Student: The target is a DUF3828 domain-containing protein from Rhodobacterales: MKYSPIALSLFFWGSLGLGTANAQGVMFEYFATLSPRDTYSSEGVALNSVCAIVQQDRANVHRFGNPDGEEPDPFFTTSERRAMIQGKCDYDRTHHTVDRIRNRVIGFVFVRVYGSGGQVSRVEIQEAAG

The starting minibinder is: DESKRRMLQRLKRFYFREYRRLGVDSPRAERALEDKYRQMIAVLAKAEGVPTDEFYRAFKALLEED

The two are predicted to dock like this:
């Protein structure tokens, strides 16, 4: 394998949409209610980041019977896929959001997931706190 | 625009699920729920680059279809 097709594809800048387009766009999106239940792991350990809470919310929806009756999404159906949320959340960190969710002050969110090829690049979380 | 309509359809389902869960039984309670969803529409409209009033009007029209 002395040469690579990749070298040839560098000359097709506009034709392939090759990975030069970061954040390829929205993979999917969903509304969620982040509830006090979502602030604890399945083992009962308190979760201290919004990103961990969003991951637990999807576990509660897809694995643990959807006790809050939320909208399912098409992607976070396995623990491997839910783990892709870690470290990729984009939200307003100045609002003390974990404590507010735990006390039901904030719960209604719109989540937009960016990525491509089965990989998550960014999880944008927008709160309905106008 | 099909994506915007789908977004509003999902929001409509969330609205009616919550409407039932809360047992909305008064104009005051209904206005409070509508205000909450108007706030979400404002967030979504900004993200989509459309006027909030236009987006909210589209949402209200979807609520009337049933």
């Amino acid at each position: 394998m002395k040469y690579s097709p990749i070298a040839l594809s560098l000359f097709f800048w506009g034709s392939l949409g090759l990975g030069t387009a970061n954040a390829q766009g929205v993979m999917f999106e969903y509304f969620a209610t982040l509830s006090p239940r979502d602030t604890y792991s399945s083992e009962g350990v308190a979760l201290n980041s919004v990103c961990a809470i969003v991951q637990q919310d999807r576990a509660n929806v897809h694995r643990f019977g959807n006790p809050d009756g939320e909208e399912p999404d098409p992607f976070f159906t396995t623990s491997e896929r839910r783990a892709m949320i870690q470290g990729k959340c984009d939200y307003d960190r100045t609002h003390h959001t974990v404590d507010r969710i735990r006390n039901r002050v904030i719960g209604f969110v719109f989540v937009r997931v960016y990525g491509s090829g089965g990989q998550v690049s960014r999880v944008e979380i927008q709160e309905a706190a106008g | 625009d099909e994506s915007k309509r789908r977004m509003l359809q999902r929001l409509k389902r969330f609205y009616f699920r919550e409407y039932r869960r809360l047992g909305v039984d008064s104009p005051r309670a209904e206005r409070a729920l509508e205000d909450k969803y108007r706030q979400m529409i404002a967030v979504l409209a900004k993200a989509e680059g459309v006027p909030t009033d236009e987006f909210y009007r589209a949402f209200k029209a979807l609520l009337e279809e049933d």

All structures and changes in binding discussed here are predictions, not measurements.

What happens with L11->A + L44->I + A47->T in the binder?

Tutor: These helical residues have no dependable contacts to begin with, since the starting design cannot be placed reliably on the target. The variant is a poorer predicted binder. Its placement is also uncertain, so contacts offer no explanation, and the start remains the template.

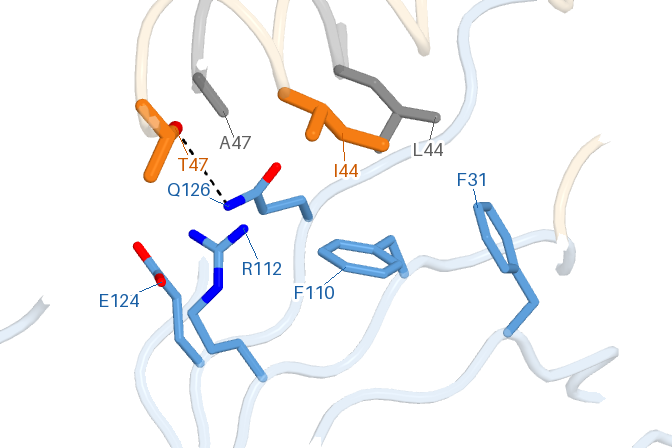
L44->I and A47->T near target F31, F110 and R112, with old side chains gray, new ones orange and target residues blue. These views use one predicted model apiece and draw its polar contacts as dashes; the text counts only contacts that most of the models share.

Student: And V43->I + E48->K, on helix 2?

Tutor: Neither original residue has a known partner. The pair is expected to enhance affinity and becomes the template. The binder now docks convincingly, with I43 against target F110 and Q126, and K48 forming a salt bridge with target E29. Extra hydrophobic bulk and removal of a possible charge repulsion could each contribute.

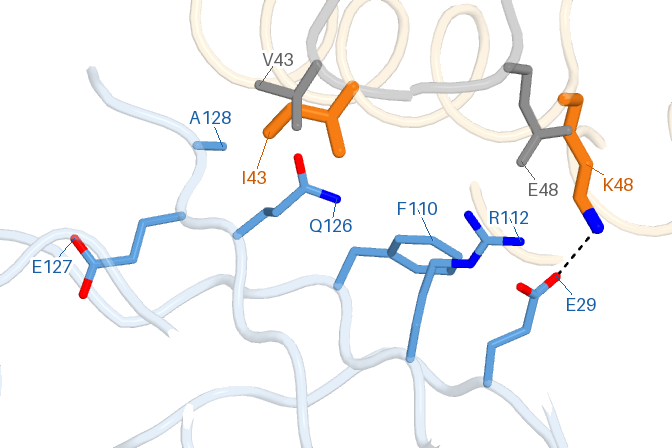
V43->I + E48->K with target E29, F110 and Q126.

Student: What about M7->K + R10->H + Q39->M?

Tutor: On helix 1, M7 rests on target F31 and F110, while R10 touches F31 and pairs with target E71. On helix 2, Q39 hydrogen-bonds to the target's A129 backbone. This variant is far inferior by the score and has no reliable docking. Placing a charge against aromatic rings or losing either polar link might be responsible.

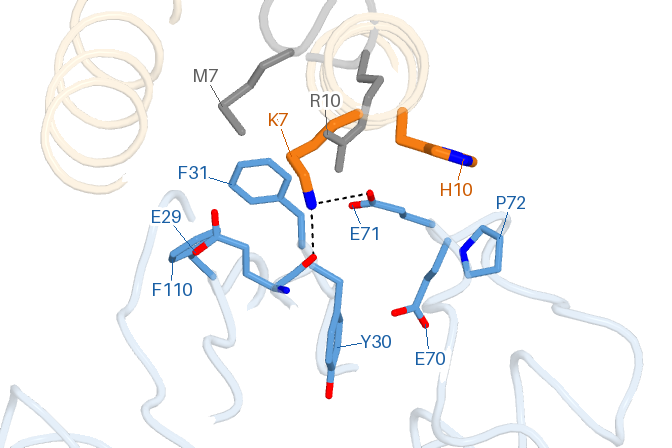
M7->K and R10->H near target F31, E71 and F110.

Student: How does E18->Q fare?

Tutor: E18, on helix 1, has no lasting partner. Glutamine makes a better predicted binder and is kept. Q18 hydrogen-bonds to the backbone of target D68 and G69 and lies against F108. Binder R10 and R21 also gain hydrogen bonds to the target backbone, though L11 and F14 each lose a contact. A neutral amide that can donate hydrogen bonds probably suits this acidic loop better than another carboxylate.

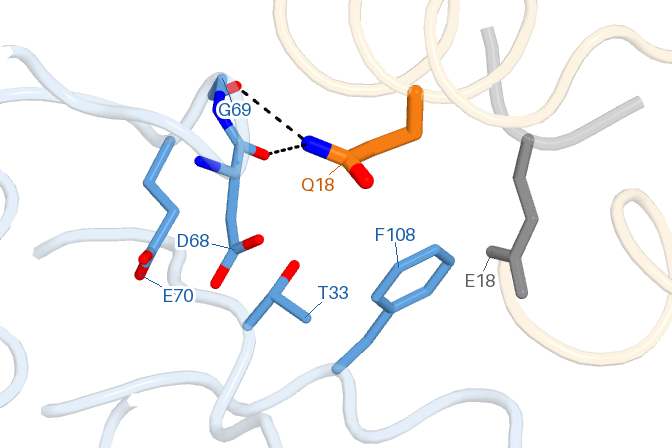
E18->Q with target D68, G69 and F108.

Student: And its neighbor, R17->L?

Tutor: R17 hydrogen-bonds to the target's G69 backbone. The substitution is expected to reduce affinity sharply. Leucine only grazes target D68 and G69, and binder Q18 loses its bond to D68. The loop seems to need a long polar donor here.

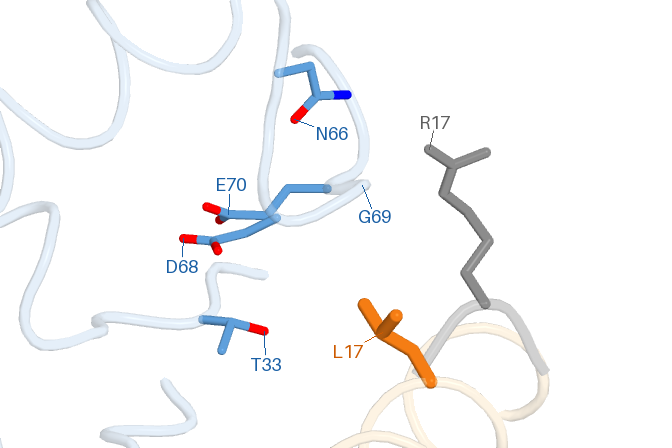
R17->L beside target D68, G69 and E70.

Student: What does Y37->M do?

Tutor: Y37, on helix 2, leans on target F108. Methionine is superior by the score and enters the template. It touches the same ring, so the contacts don't explain the gain, though a flexible side chain may fit more easily.

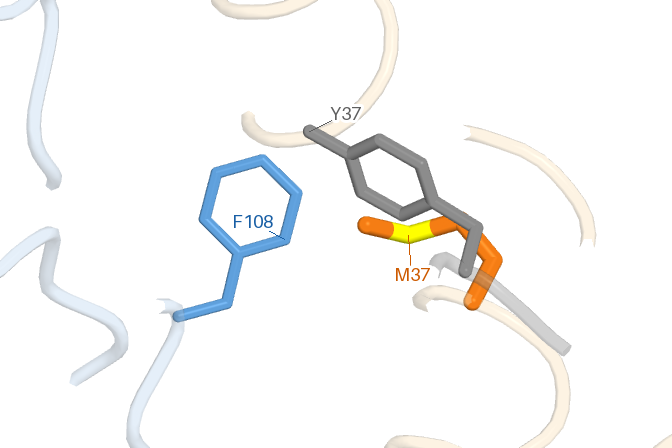
Y37->M against target F108.

Student: Next, G49->I?

Tutor: G49 sits in the loop after helix 2, with no persistent target contact. The variant is a much poorer predicted binder, with no trustworthy placement. Glycine may allow a turn that branched isoleucine cannot adopt.

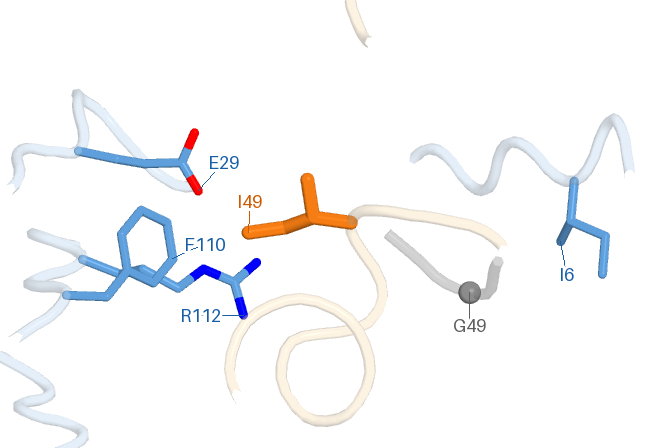
G49->I laid onto the earlier pose, near target E29, F110 and R112.

Student: How about F14->R + Q39->R?

Tutor: F14, on helix 1, nestles among target F31, A32, E70 and F108, and Q39 touches target A128. A large drop in affinity is expected, and the docking becomes uncertain. Replacing a central aromatic ring with a charge is a plausible cause, but its effect cannot be separated from that of Q39->R.

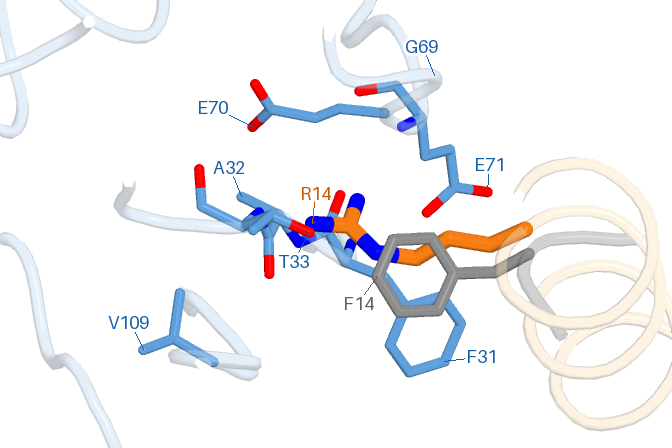
F14->R laid onto the earlier pose, near target F31, A32 and E70.

Student: And R10->Q + D53->I?

Tutor: R10 touches target F31, bonds to the E29 backbone and forms a salt bridge with E71. D53, on helix 3, has no regular partner. The pair is inferior by the score. Q10 keeps only F31, and I53 gains nothing. Binder R13 takes over the bridge to target E71, but Q18 and R21 lose their hydrogen bonds to the target loop, suggesting that R10 helps align helix 1.

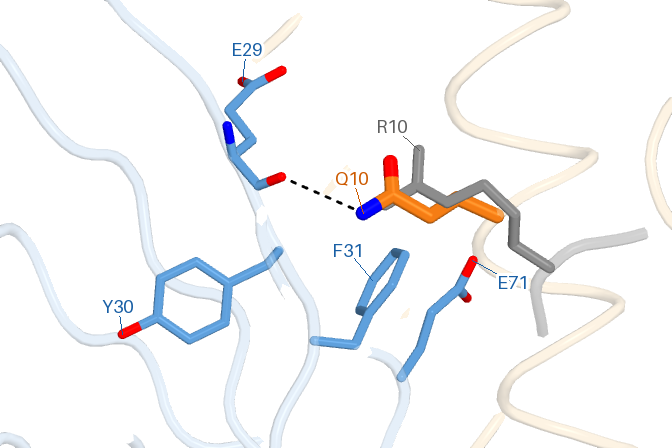
R10->Q with target E29, F31 and E71.

Student: What follows from R21->P?

Tutor: R21 holds target D68 through a salt bridge and a backbone hydrogen bond. Proline gives a far poorer predicted binder. It makes no lasting contact, the binder shifts, and its Q18 and L33 leave target F108. Proline probably both removes an anchor and distorts helix 1.

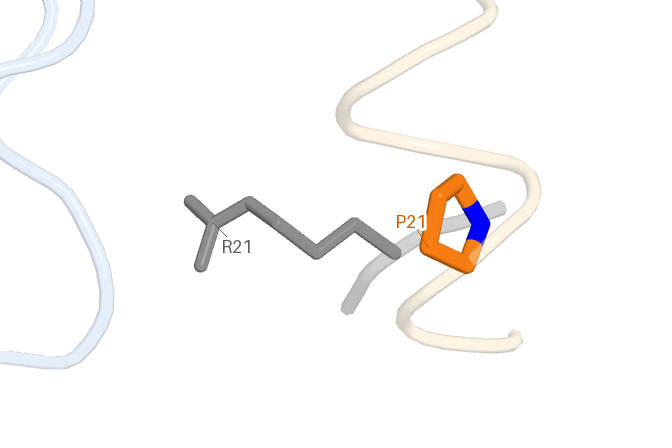
R21->P, with the old binder laid onto the new pose and no target residue close enough to draw.

Student: What about L44->Y + K48->I?

Tutor: L44 sits against target F31 and F110, and K48 pairs with target E29. Together the substitutions are expected to reduce affinity greatly, and no reliable pose remains. Tyrosine may crowd the two rings, while isoleucine cannot make a polar link to the glutamate.

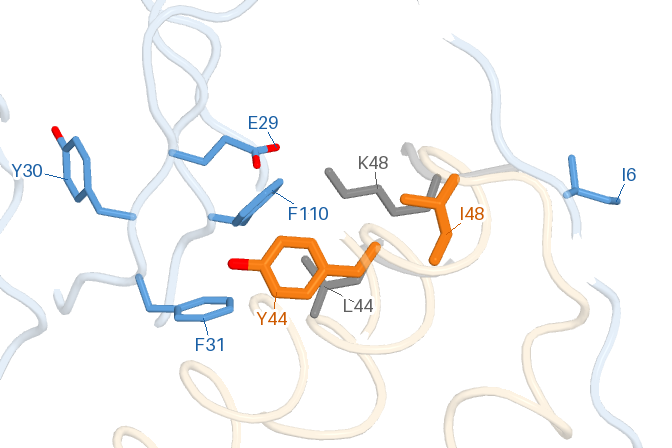
L44->Y + K48->I laid onto the earlier pose, near target E29, F31 and F110.

Student: And A47->T + K48->Y?

Tutor: A47 only brushes target F110 and R112, while K48 has its bridge to E29. This pair is superior by the score and is carried forward. T47 adds a light touch on target Q126, Y48 just reaches E29, and binder M40 gains target A128. These modest contacts don't clearly explain the gain, but the salt bridge appears dispensable.

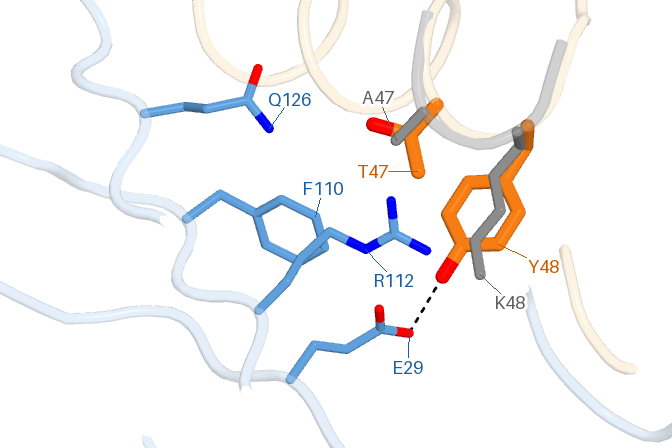
A47->T + K48->Y with target E29, F110, R112 and Q126.

Student: What if Y48->K restores the lysine?

Tutor: Y48 makes only glancing contact with target E29. Predicted affinity is essentially unchanged, so tyrosine stays. K48 regains the bridge but lies near the target's positive R112, which may cancel the benefit. This points to T47 as the source of the previous round's gain, although it also featured in the unsuccessful opening round.

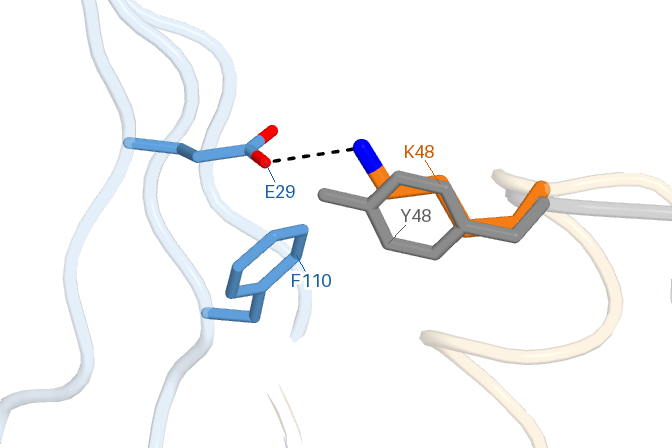
Y48->K near target E29 and F110.

Student: How does Q39->P compare?

Tutor: Q39 lies against target A128 and A129. The variant is a poorer predicted binder. P39 retains only A128, binder M40 loses that same residue, and R21 loses its salt bridge to target D68. Proline likely bends helix 2, with effects across the interface.

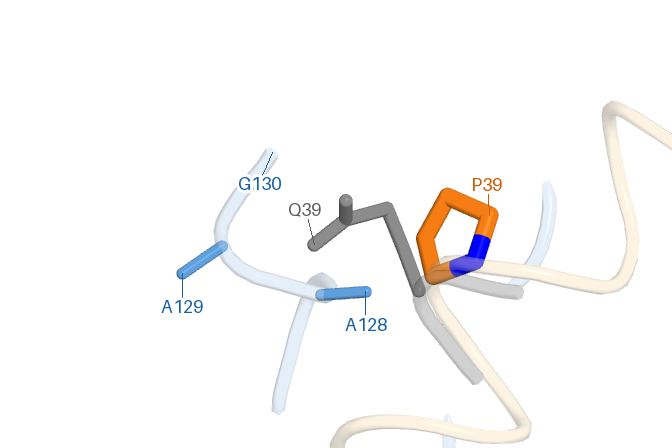
Q39->P beside target A128 and A129.

Student: And Q39->N + M40->L + V50->I?

Tutor: Q39 touches those two alanines, M40 spans target F31, F108, V109, F110 and A128, and V50, in a loop, has no steady partner. The combination is expected to enhance affinity and becomes the template. N39 hydrogen-bonds to the target's A129 backbone, L40 touches just F31 and F108, and I50 stays off the interface. Binder M7 and R10 lose some contacts. Fit may matter more than breadth of contact, but no single substitution can be credited.

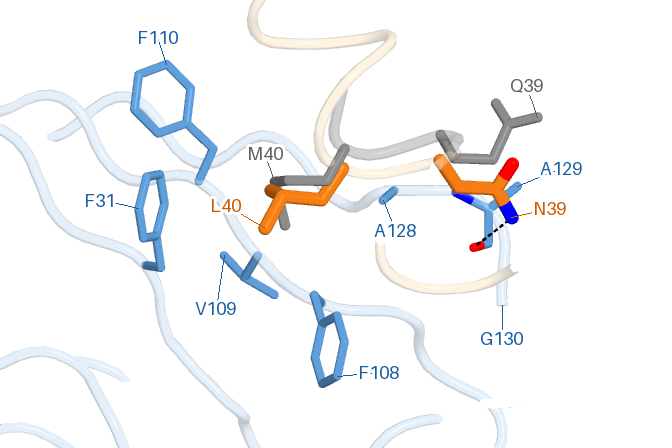
Q39->N and M40->L with target F31, F108 and A129.

Student: What does I43->V do?

Tutor: I43 covers target F110, Q126, E127 and A128. Valine is about level by the score, so isoleucine stays. V43 loses only E127, which suggests that the extra carbon matters little in this template.

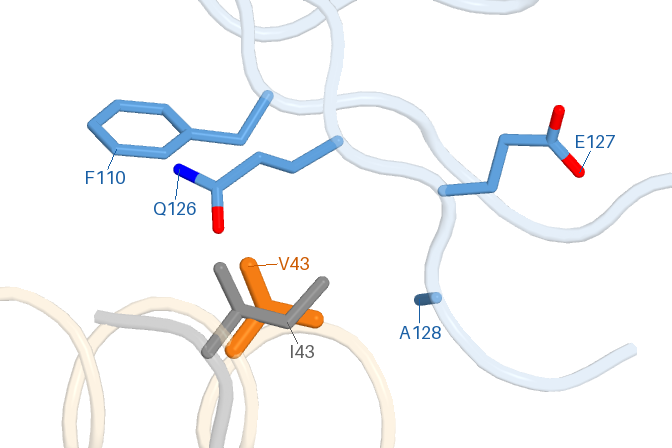
I43->V with target F110, Q126, E127 and A128.

Student: Which design is best overall?

Tutor: The template from round 15, a far better predicted binder than the start, with a confidently modelled interface: DESKRRMLQRLKRFYFRQYRRLGVDSPRAERALEDKMRNLIAILAKTYGIPTDEFYRAFKALLEED

It carries E18->Q + Y37->M + Q39->N + M40->L + V43->I + A47->T + E48->Y + V50->I.

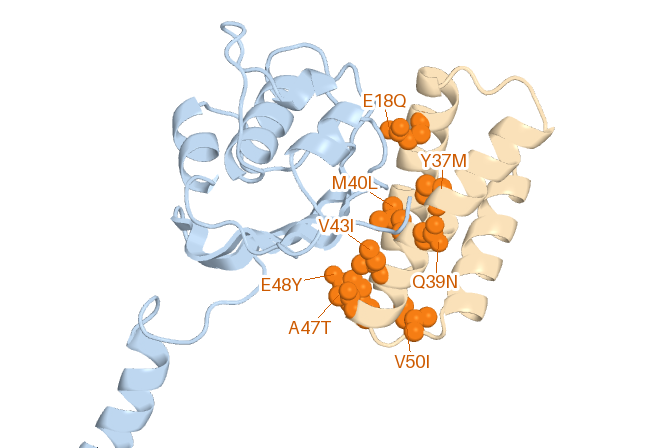
The final complex, with the target pale blue, the binder pale orange and side chains that differ from the start as orange spheres.

Student: What does this target want from a binder?

Tutor: The predictions favor hydrophobic cover for target F31, F108 and F110, supplied by binder M7, L11, F14, L33, M37, L40 and L44, with isoleucine or valine at 43.

Around that core they favor polar partners. Binder R10 pairs with target E29 and E71, while R17, Q18 and R21 hydrogen-bond to the target backbone from D68 to E70. On helix 2, N39 bonds to target A129, T47 rests on R112, and position 48 accepts tyrosine or lysine facing E29.

They disfavor prolines in the contacting helices, isoleucine in place of binder G49, and acidic side chains facing the target's acidic loop. Losing the helix 1 arginines also looks costly. So do charges or extra bulk in the core, though that evidence comes only from combined substitutions.